The target is a bacterial chemotaxis phosphatase CheX-like domain-containing protein.

Target sequence: MAMQGMSYKSEIYKAAAETFEITCFLFPIEEEEVDNQSKEQLLLSNMKSMVEFSGATDGMVILTPSKSLLNAMAGNMLGIDEPNKDEKEEALCEVANIISGNIAPIFSKKGELCYISPPQLFSNGEKSTKNITNSLKETVRIFLDEGAADIEVHYQV

Starting nanobody, numbered sequentially along its chain: QVQLVESGGGLVQAGGSLRLSCAASGYNFEILYMGWFRQAPGKEREGVAAMYSSTGTTLYADSVKGRFTISRDKGKNTVYLQMDSLKPEDTATYYCAAVLRTSYGPYRLQWGQGTQVTVSS

Predicted structure:
């Protein structure tokens, strides 16, 4: 039951979608509404975040927003039209923290505590320094009206 | 345990006004965002207005800009939605939502139970 990757994709998607909706007023659209070239270009972001979680299950959440999504997140959260790099980093960290806080409990049983780390930013081509032995990976892609994001969850089995 | 309680919904004539409130109550909690969302029958939920607690930054849907105003009281645990120049298209169930945490736990997403707003033509 806990080893079935398909059941976790739905919960991961929901946690991410609700976070973007509540914090940024960014709403999911169907993948069919996005052309294939735009899908590829939307995911060439240089900025990623990683949040570790621990407790009943150890893992990490990697959030990769497209450049357009990162801009929209920061703009909406801060009420500004052209966010700078520091403002984008701040917004990404905040969203990553919230998404991870709602994903980590998916891997816990009722009543179990879970803990998350502060977000760590990194860029394309760099790898997270965290290695998790005996882990599985789930990747969920979400399309939003201003861009796209990948949510990658690694969890120990 | 934190509760979100909406109030202020009702029936109003087009062109009229309503004020919704959302009170958060509980022990030892921190709110990062509070906002208003709505859902009409047969439609998807949409955002209406939100406020980031630490900066007071506000966000509005285009469909309500200039007509709706989000605000908060001095205690920062109650937000209001002043809805002016109401249209039949504003008819929906209005939900309060928040991003909050208790103690040093993760931030979580929480919804209120909703309050009905009906705008007659």

Every structure and outcome here is computed rather than measured, with each effect obtained by comparing predicted interfaces.

## Design 1: L59W

We begin in the binder's CDR2, where Leu59 rests against the target's Phe25, and make the edit L59W. This design is predicted to bind far worse, so we keep the starting sequence as the parent. No reliable pose emerges. Tryptophan may be awkward to fit here, but we have no contacts to confirm that.

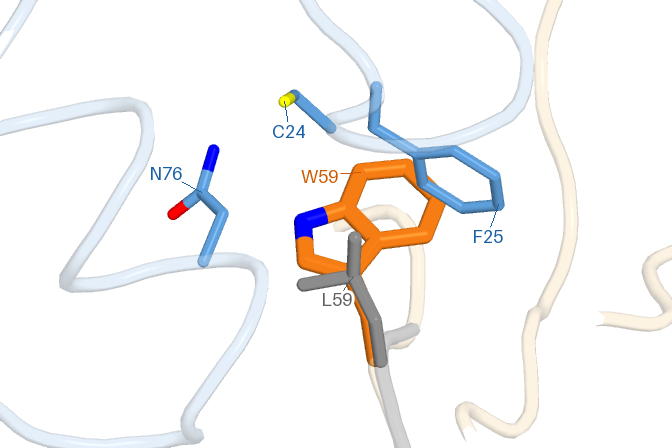
L59W laid onto the parent's pose near target Phe25 and Asn76, with the old side chain gray, the new one orange and target residues blue. In every panel, a dashed line is a polar contact in that particular model; the discussion ignores those that don't recur across predictions.

## Design 2: L32I, Y33L, L59W

Now L59W is joined by L32I and Y33L in CDR1, where Leu32 touches target Glu94 and Tyr33 touches target Thr23. The combination ranks lower than the parent. Trp59 does reach target Phe25 this time, so it can be accommodated. Leu33 meets target Ile22 and Thr23, but Ile32 only grazes Glu94, and binder Leu109 loses its backbone hydrogen bond to target Asn102. Those losses may contribute.

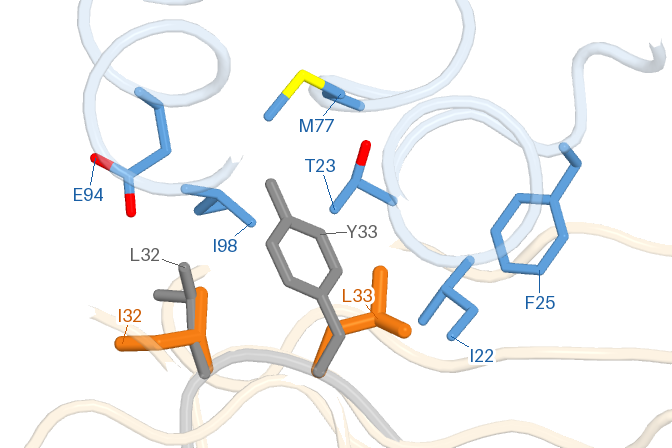
Y33L and L32I beside target Ile22, Thr23 and Glu94.

## Design 3: T57A, R108G

T57A shortens a CDR2 residue lying against target Leu78, and R108G removes a CDR3 side chain that hardly reaches target Asn102. The pair is predicted to be neutral, and the parent stays. Ala57 only brushes the target and some contacts elsewhere lapse, while binder Tyr107 picks up target Asn97 and Ile98. Perhaps gains and losses cancel.

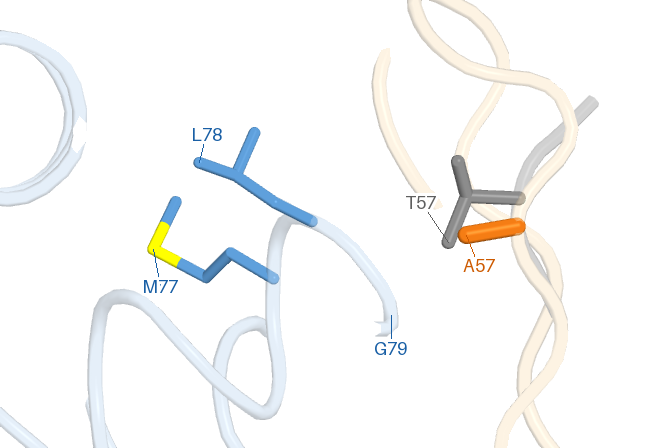
T57A beside target Met77, Leu78 and Gly79.

## Design 4: L109A

Consider Leu109 in CDR3. It sits among target Glu18, Thr19, Ile22 and Asn102, with a backbone hydrogen bond to the last. With L109A, predicted affinity decreases sharply. The binder cannot be placed with confidence, and a plausible reading is that a methyl group is too small to engage this site.

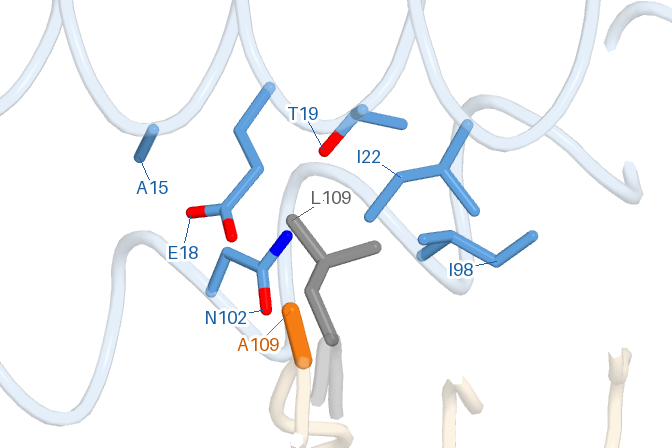
L109A among target Glu18, Thr19, Ile22 and Asn102.

## Design 5: L32F, P106E, L109F

Here L109F enlarges that same residue. With it come L32F, beside target Glu94, and P106E, replacing a CDR3 proline that lies on target Gly101 and Ile116. The calculation disfavors this set. Phe109 keeps leucine's neighbors and adds target Ile98, but lacks the backbone hydrogen bond. Phe32 finds no stable partner and Glu106 makes only glancing contact, so any of the three could be responsible.

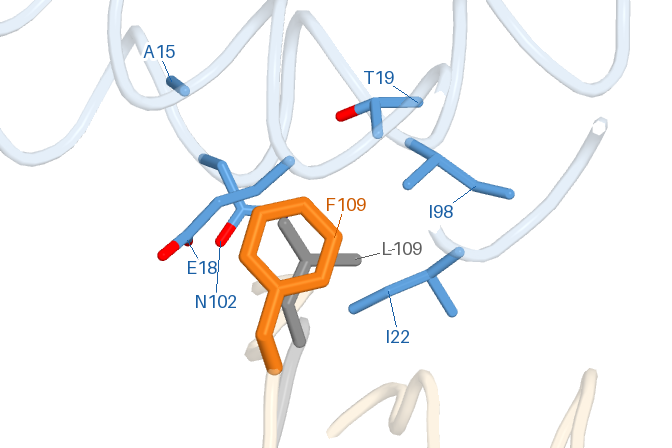
L109F among target Thr19, Ile22, Ile98 and Asn102.

## Design 6: L32V, Y107H, L109K

Both Tyr107 and Leu109 in CDR3 make backbone hydrogen bonds to target Asn102. We apply Y107H and L109K, plus L32V at the contact with target Glu94. The result ranks far lower and has no dependable pose. Placing lysine's charge near target Ile22 could be costly, though these edits are not separated.

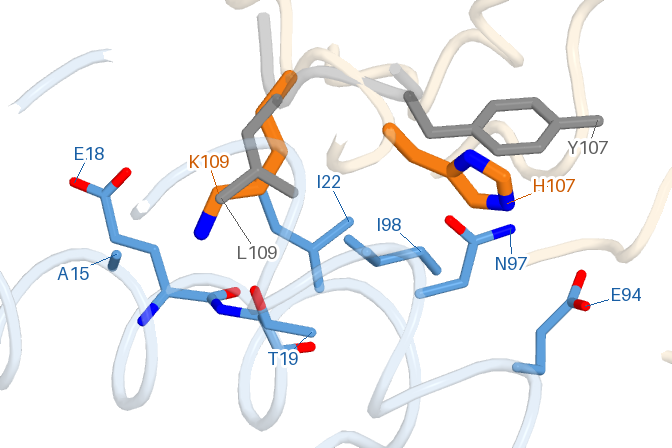
L109K and Y107H laid onto the parent's pose near target Glu18, Ile22 and Ile98.

## Design 7: P106A, R108G

P106A removes the ring resting on target Gly101 and Ile116, and R108G again removes the arginine that skims target Asn102. Together they are predicted to be deleterious, and the binder's placement becomes uncertain. Because R108G is tolerated in design 3, suspicion falls on Ala106, or on loosening the loop at two places at once.

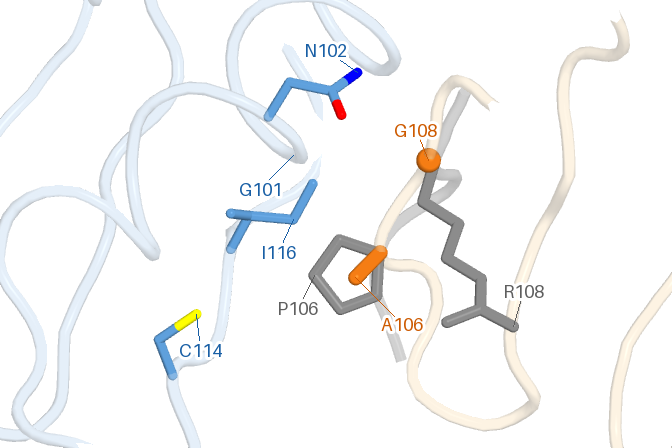
P106A and R108G near target Gly101, Asn102 and Ile116.

## Design 8: L32Y, Y33M, A50F

Still working from the starting sequence, we make L32Y and Y33M in CDR1 and A50F in CDR2. The old residues touch target Glu94, Thr23 and Phe25, respectively. This design is predicted to bind worse. Yet each new side chain reaches further: Tyr32 adds target Met77 and Ile98, Met33 adds Ile22, and Phe50 adds Glu21 and Ile22. The binder's Phe37 does lose target Phe25, but the contacts offer no clear explanation.

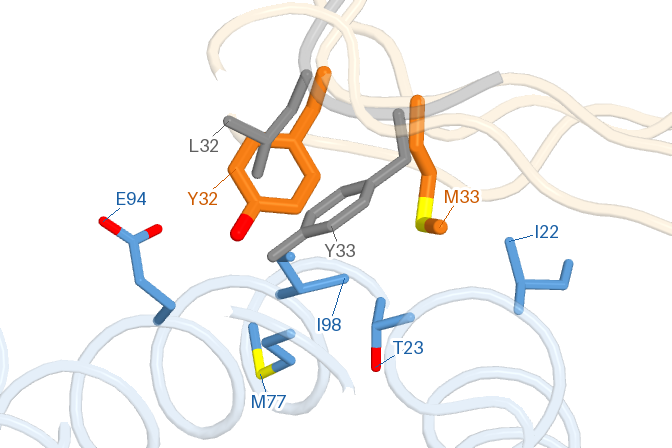
Y33M and L32Y near target Thr23, Met77, Glu94 and Ile98.

## Design 9: A50Y, L109N

A50Y puts a ring where alanine meets target Phe25, and L109N puts an amide where leucine meets target Glu18, Thr19, Ile22 and Asn102. Predicted affinity increases, and this becomes the parent.

Asn109 keeps the backbone hydrogen bond and the Ile22 contact, and adds hydrogen bonds to target Thr19 and Asn102. Being close to leucine in size, it probably fills the site while satisfying its polar groups. Tyr50 spreads over target Ile22, Thr23 and Phe25, so we cannot credit either edit alone.

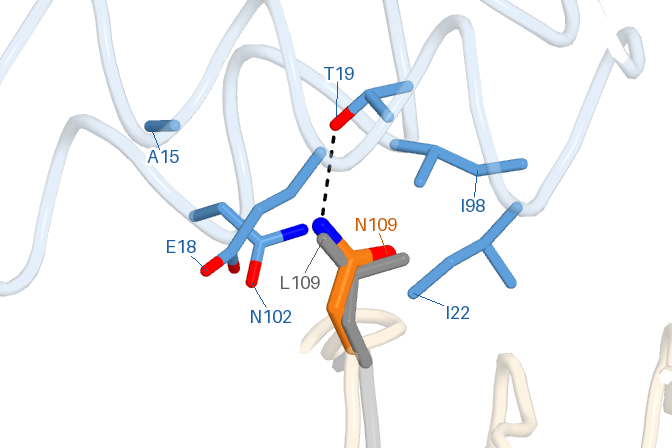
L109N among target Thr19, Ile22 and Asn102.

## Design 10: T55R

Thr55 in CDR2 makes only faint contact with target Met77, and the edit is T55R. The calculation favors it, so we carry it forward. Arg55 lies along target Leu78 and forms a salt bridge with target Glu90. This time one edit earns the credit, probably because arginine offers both a hydrocarbon stretch for the leucine and a positive tip for the glutamate.

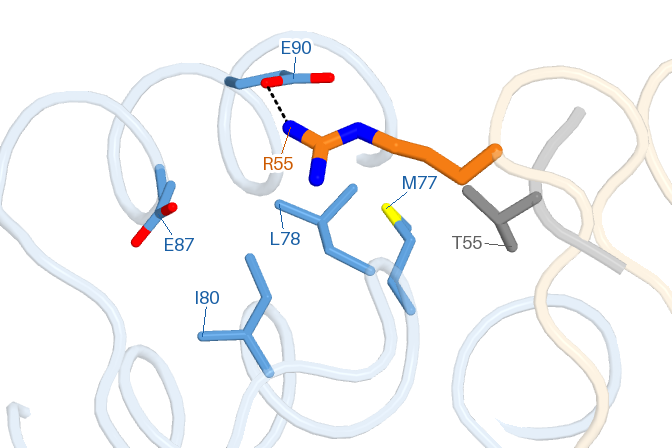
T55R near target Met77, Leu78 and Glu90.

## Design 11: P106N

We return to the CDR3 proline on target Gly101 and Ile116, with P106N alone. Predicted affinity is essentially unchanged, and the edit is not kept. Asn106 exchanges that packing for a hydrogen bond to the backbone of target Cys114, while binder Tyr107 gains target Asn97 and Ile98. Proline therefore appears replaceable.

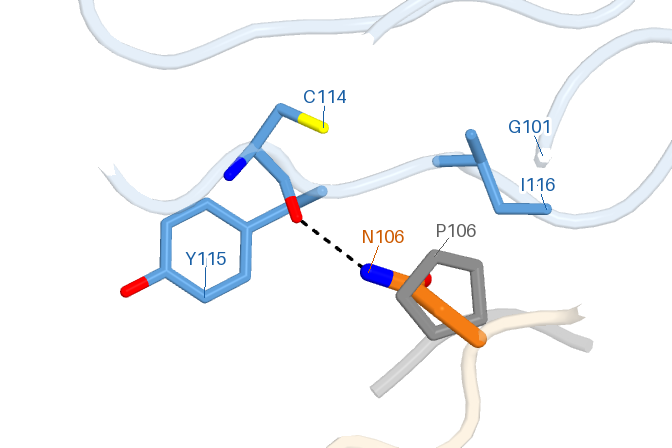
P106N near target Gly101, Cys114 and Ile116.

## Design 12: M34V, Y50A, S54F

M34V in CDR1 and S54F in CDR2 change residues with no consistent target contact. Y50A removes a tyrosine that, in this parent, touches target Thr23 and Phe25 and hydrogen-bonds to the Thr23 backbone. The design is predicted to bind better, and all three edits pass into the parent.

Phe54 now sits against target Met77, Leu78, Glu90 and Glu94. Ala50 retains only target Phe25, and Val34 stays out of contact. The new aromatic packing is the likeliest reason, although it is not isolated, and the ring at position 50 seems dispensable.

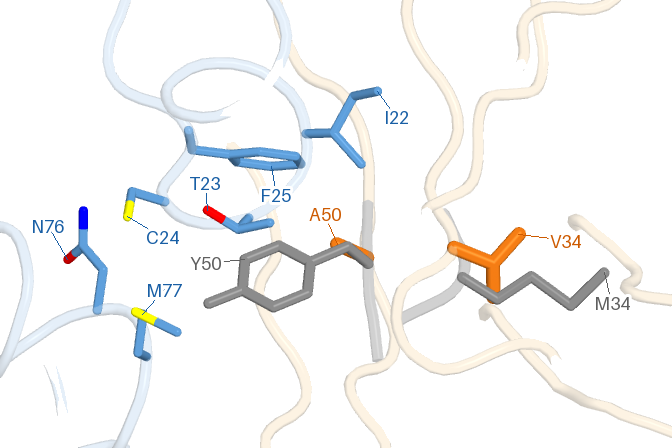
Y50A and M34V, with target Ile22, Thr23 and Phe25.

## Design 13: T57N

The binder's Thr57 now touches target Met77 and hydrogen-bonds to its backbone. With T57N, the design ranks about level with the parent, which we keep. Asn57 gives up the packing but preserves the hydrogen bond, suggesting that either small polar residue can serve.

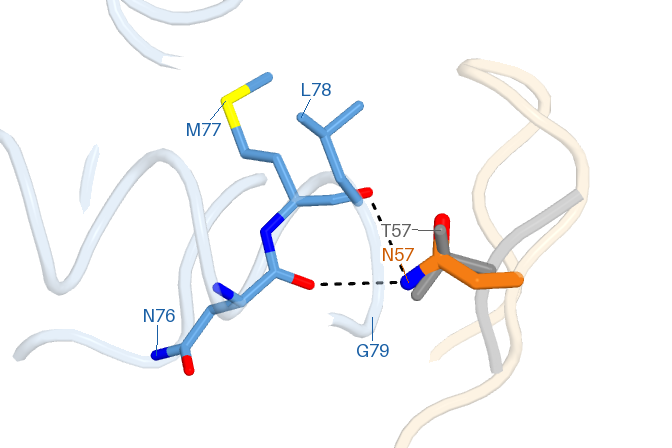
T57N beside target Asn76, Met77 and Leu78.

## Design 14: A50I, T57H

T57H replaces that same threonine at target Met77, while A50I enlarges the alanine on target Phe25. Predicted affinity decreases. Ile50 adds target Ile22, and His57 bonds to the backbone of target Asn76 while touching Leu78 and Gly79. Meanwhile, binder Phe54 loses target Glu90, and binder Tyr107 loses target Ile116. The added bulk may shift the binder away from other contacts.

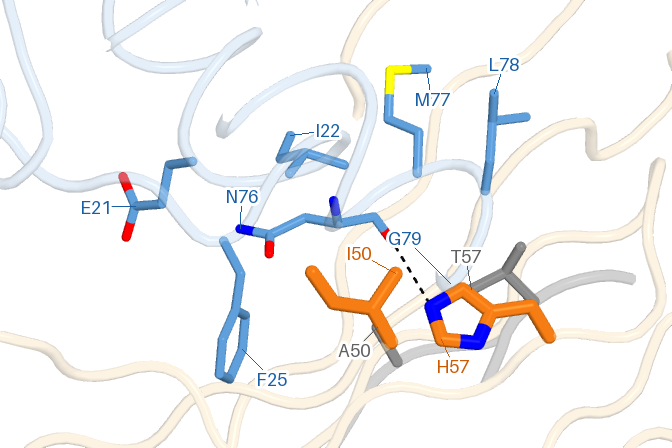
T57H and A50I near target Ile22, Phe25, Asn76 and Leu78.

## Design 15: F54S, T57S, N109L

F54S takes the ring off target Met77, Leu78, Glu90 and Glu94. T57S trims the residue bonded to the Met77 backbone, and N109L replaces the amide bonded to target Thr19 and Asn102. The set is predicted to be deleterious. Ser54 has no lasting contact, Ser57 just skims target Gly79, and Leu109 packs without those hydrogen bonds. Binder Arg55 also loses its salt bridge, so several losses probably add up.

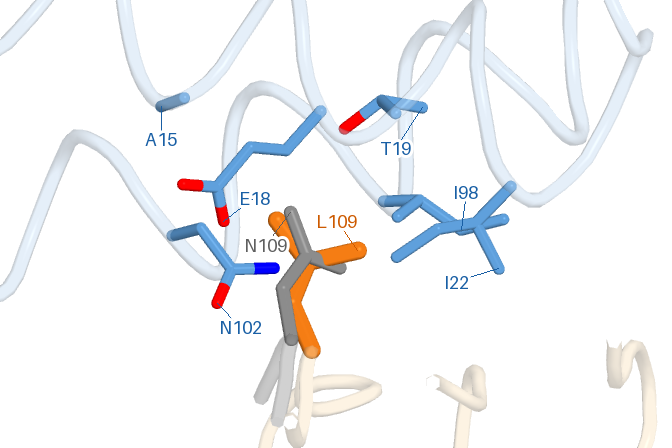
N109L among target Glu18, Thr19, Ile98 and Asn102.

## Design 16: Y52N, T57N, P106N

Tyr52 in CDR2 touches target Thr23 and Met77 and hydrogen-bonds to the backbones of Ile22 and Thr23. We combine Y52N with T57N, at target Met77, and P106N, at target Gly101 and Ile116. This design ranks higher than its parent, design 12, and replaces it.

Asn52 bonds to the backbone of target Met77, and Asn57 to that of Asn76 while touching Leu78 and Gly79. Asn106 scarcely reaches target Ile116, and framework Trp111 gains a hydrogen bond to target Glu18. Since T57N and P106N are each neutral alone, the gain plausibly comes from Y52N or from the edits acting together.

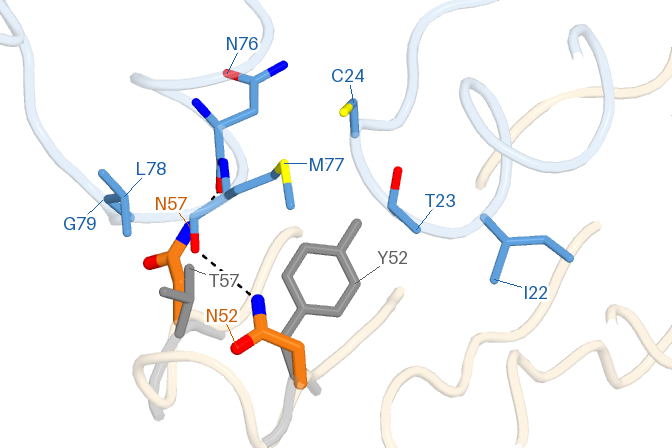
T57N and Y52N near target Thr23, Asn76, Met77 and Leu78.

## What the target wants

Design 16 is the best overall and is predicted to bind far better than the start. It carries M34V, Y52N, S54F, T55R, T57N, P106N and L109N.

Final sequence: QVQLVESGGGLVQAGGSLRLSCAASGYNFEILYVGWFRQAPGKEREGVAAMNSFRGNTLYADSVKGRFTISRDKGKNTVYLQMDSLKPEDTATYYCAAVLRTSYGNYRNQWGQGTQVTVSS

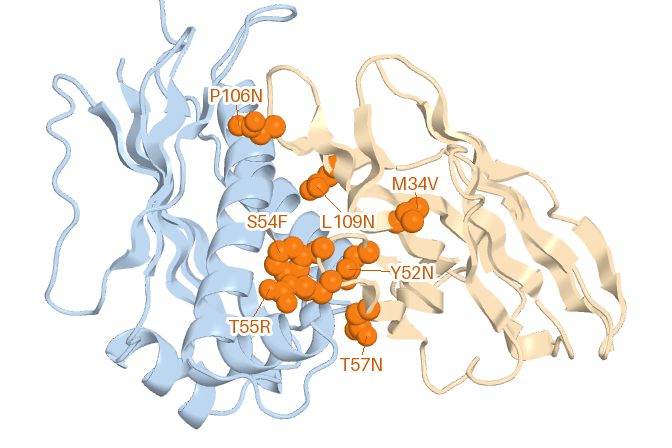
The final complex, with the target pale blue, the binder pale orange and side chains that differ from the start as orange spheres.

So what do the predictions favor? They keep a hydrophobic center, with binder Phe37, Ala50, Leu59, Ala97, Val99 and Trp111 covering target Ile22 and Phe25. Beside it, binder Arg45 pairs with target Glu21, Tyr33 hydrogen-bonds to target Glu94, and Tyr107 rests on target Asn97, Ile98 and Ile116.

In CDR2, they favor a long, positive side chain at 55 for target Glu90, the only gain traced to a single edit. The favored combinations add an aromatic ring at 54 against target Met77 and Leu78, and small polar residues at 52 and 57 for the nearby target backbone. In CDR3, they put an amide at 109 between target Thr19 and Asn102.

The predictions argue against alanine at binder position 109 and tryptophan at 59. Less directly, since these come with other edits, they disfavor lysine or phenylalanine at 109, alanine or glutamate at 106, and the replacements tried at 32 and 33. Extra contact alone is not enough: the higher-ranking designs match each side chain's size and polarity to the surface it faces.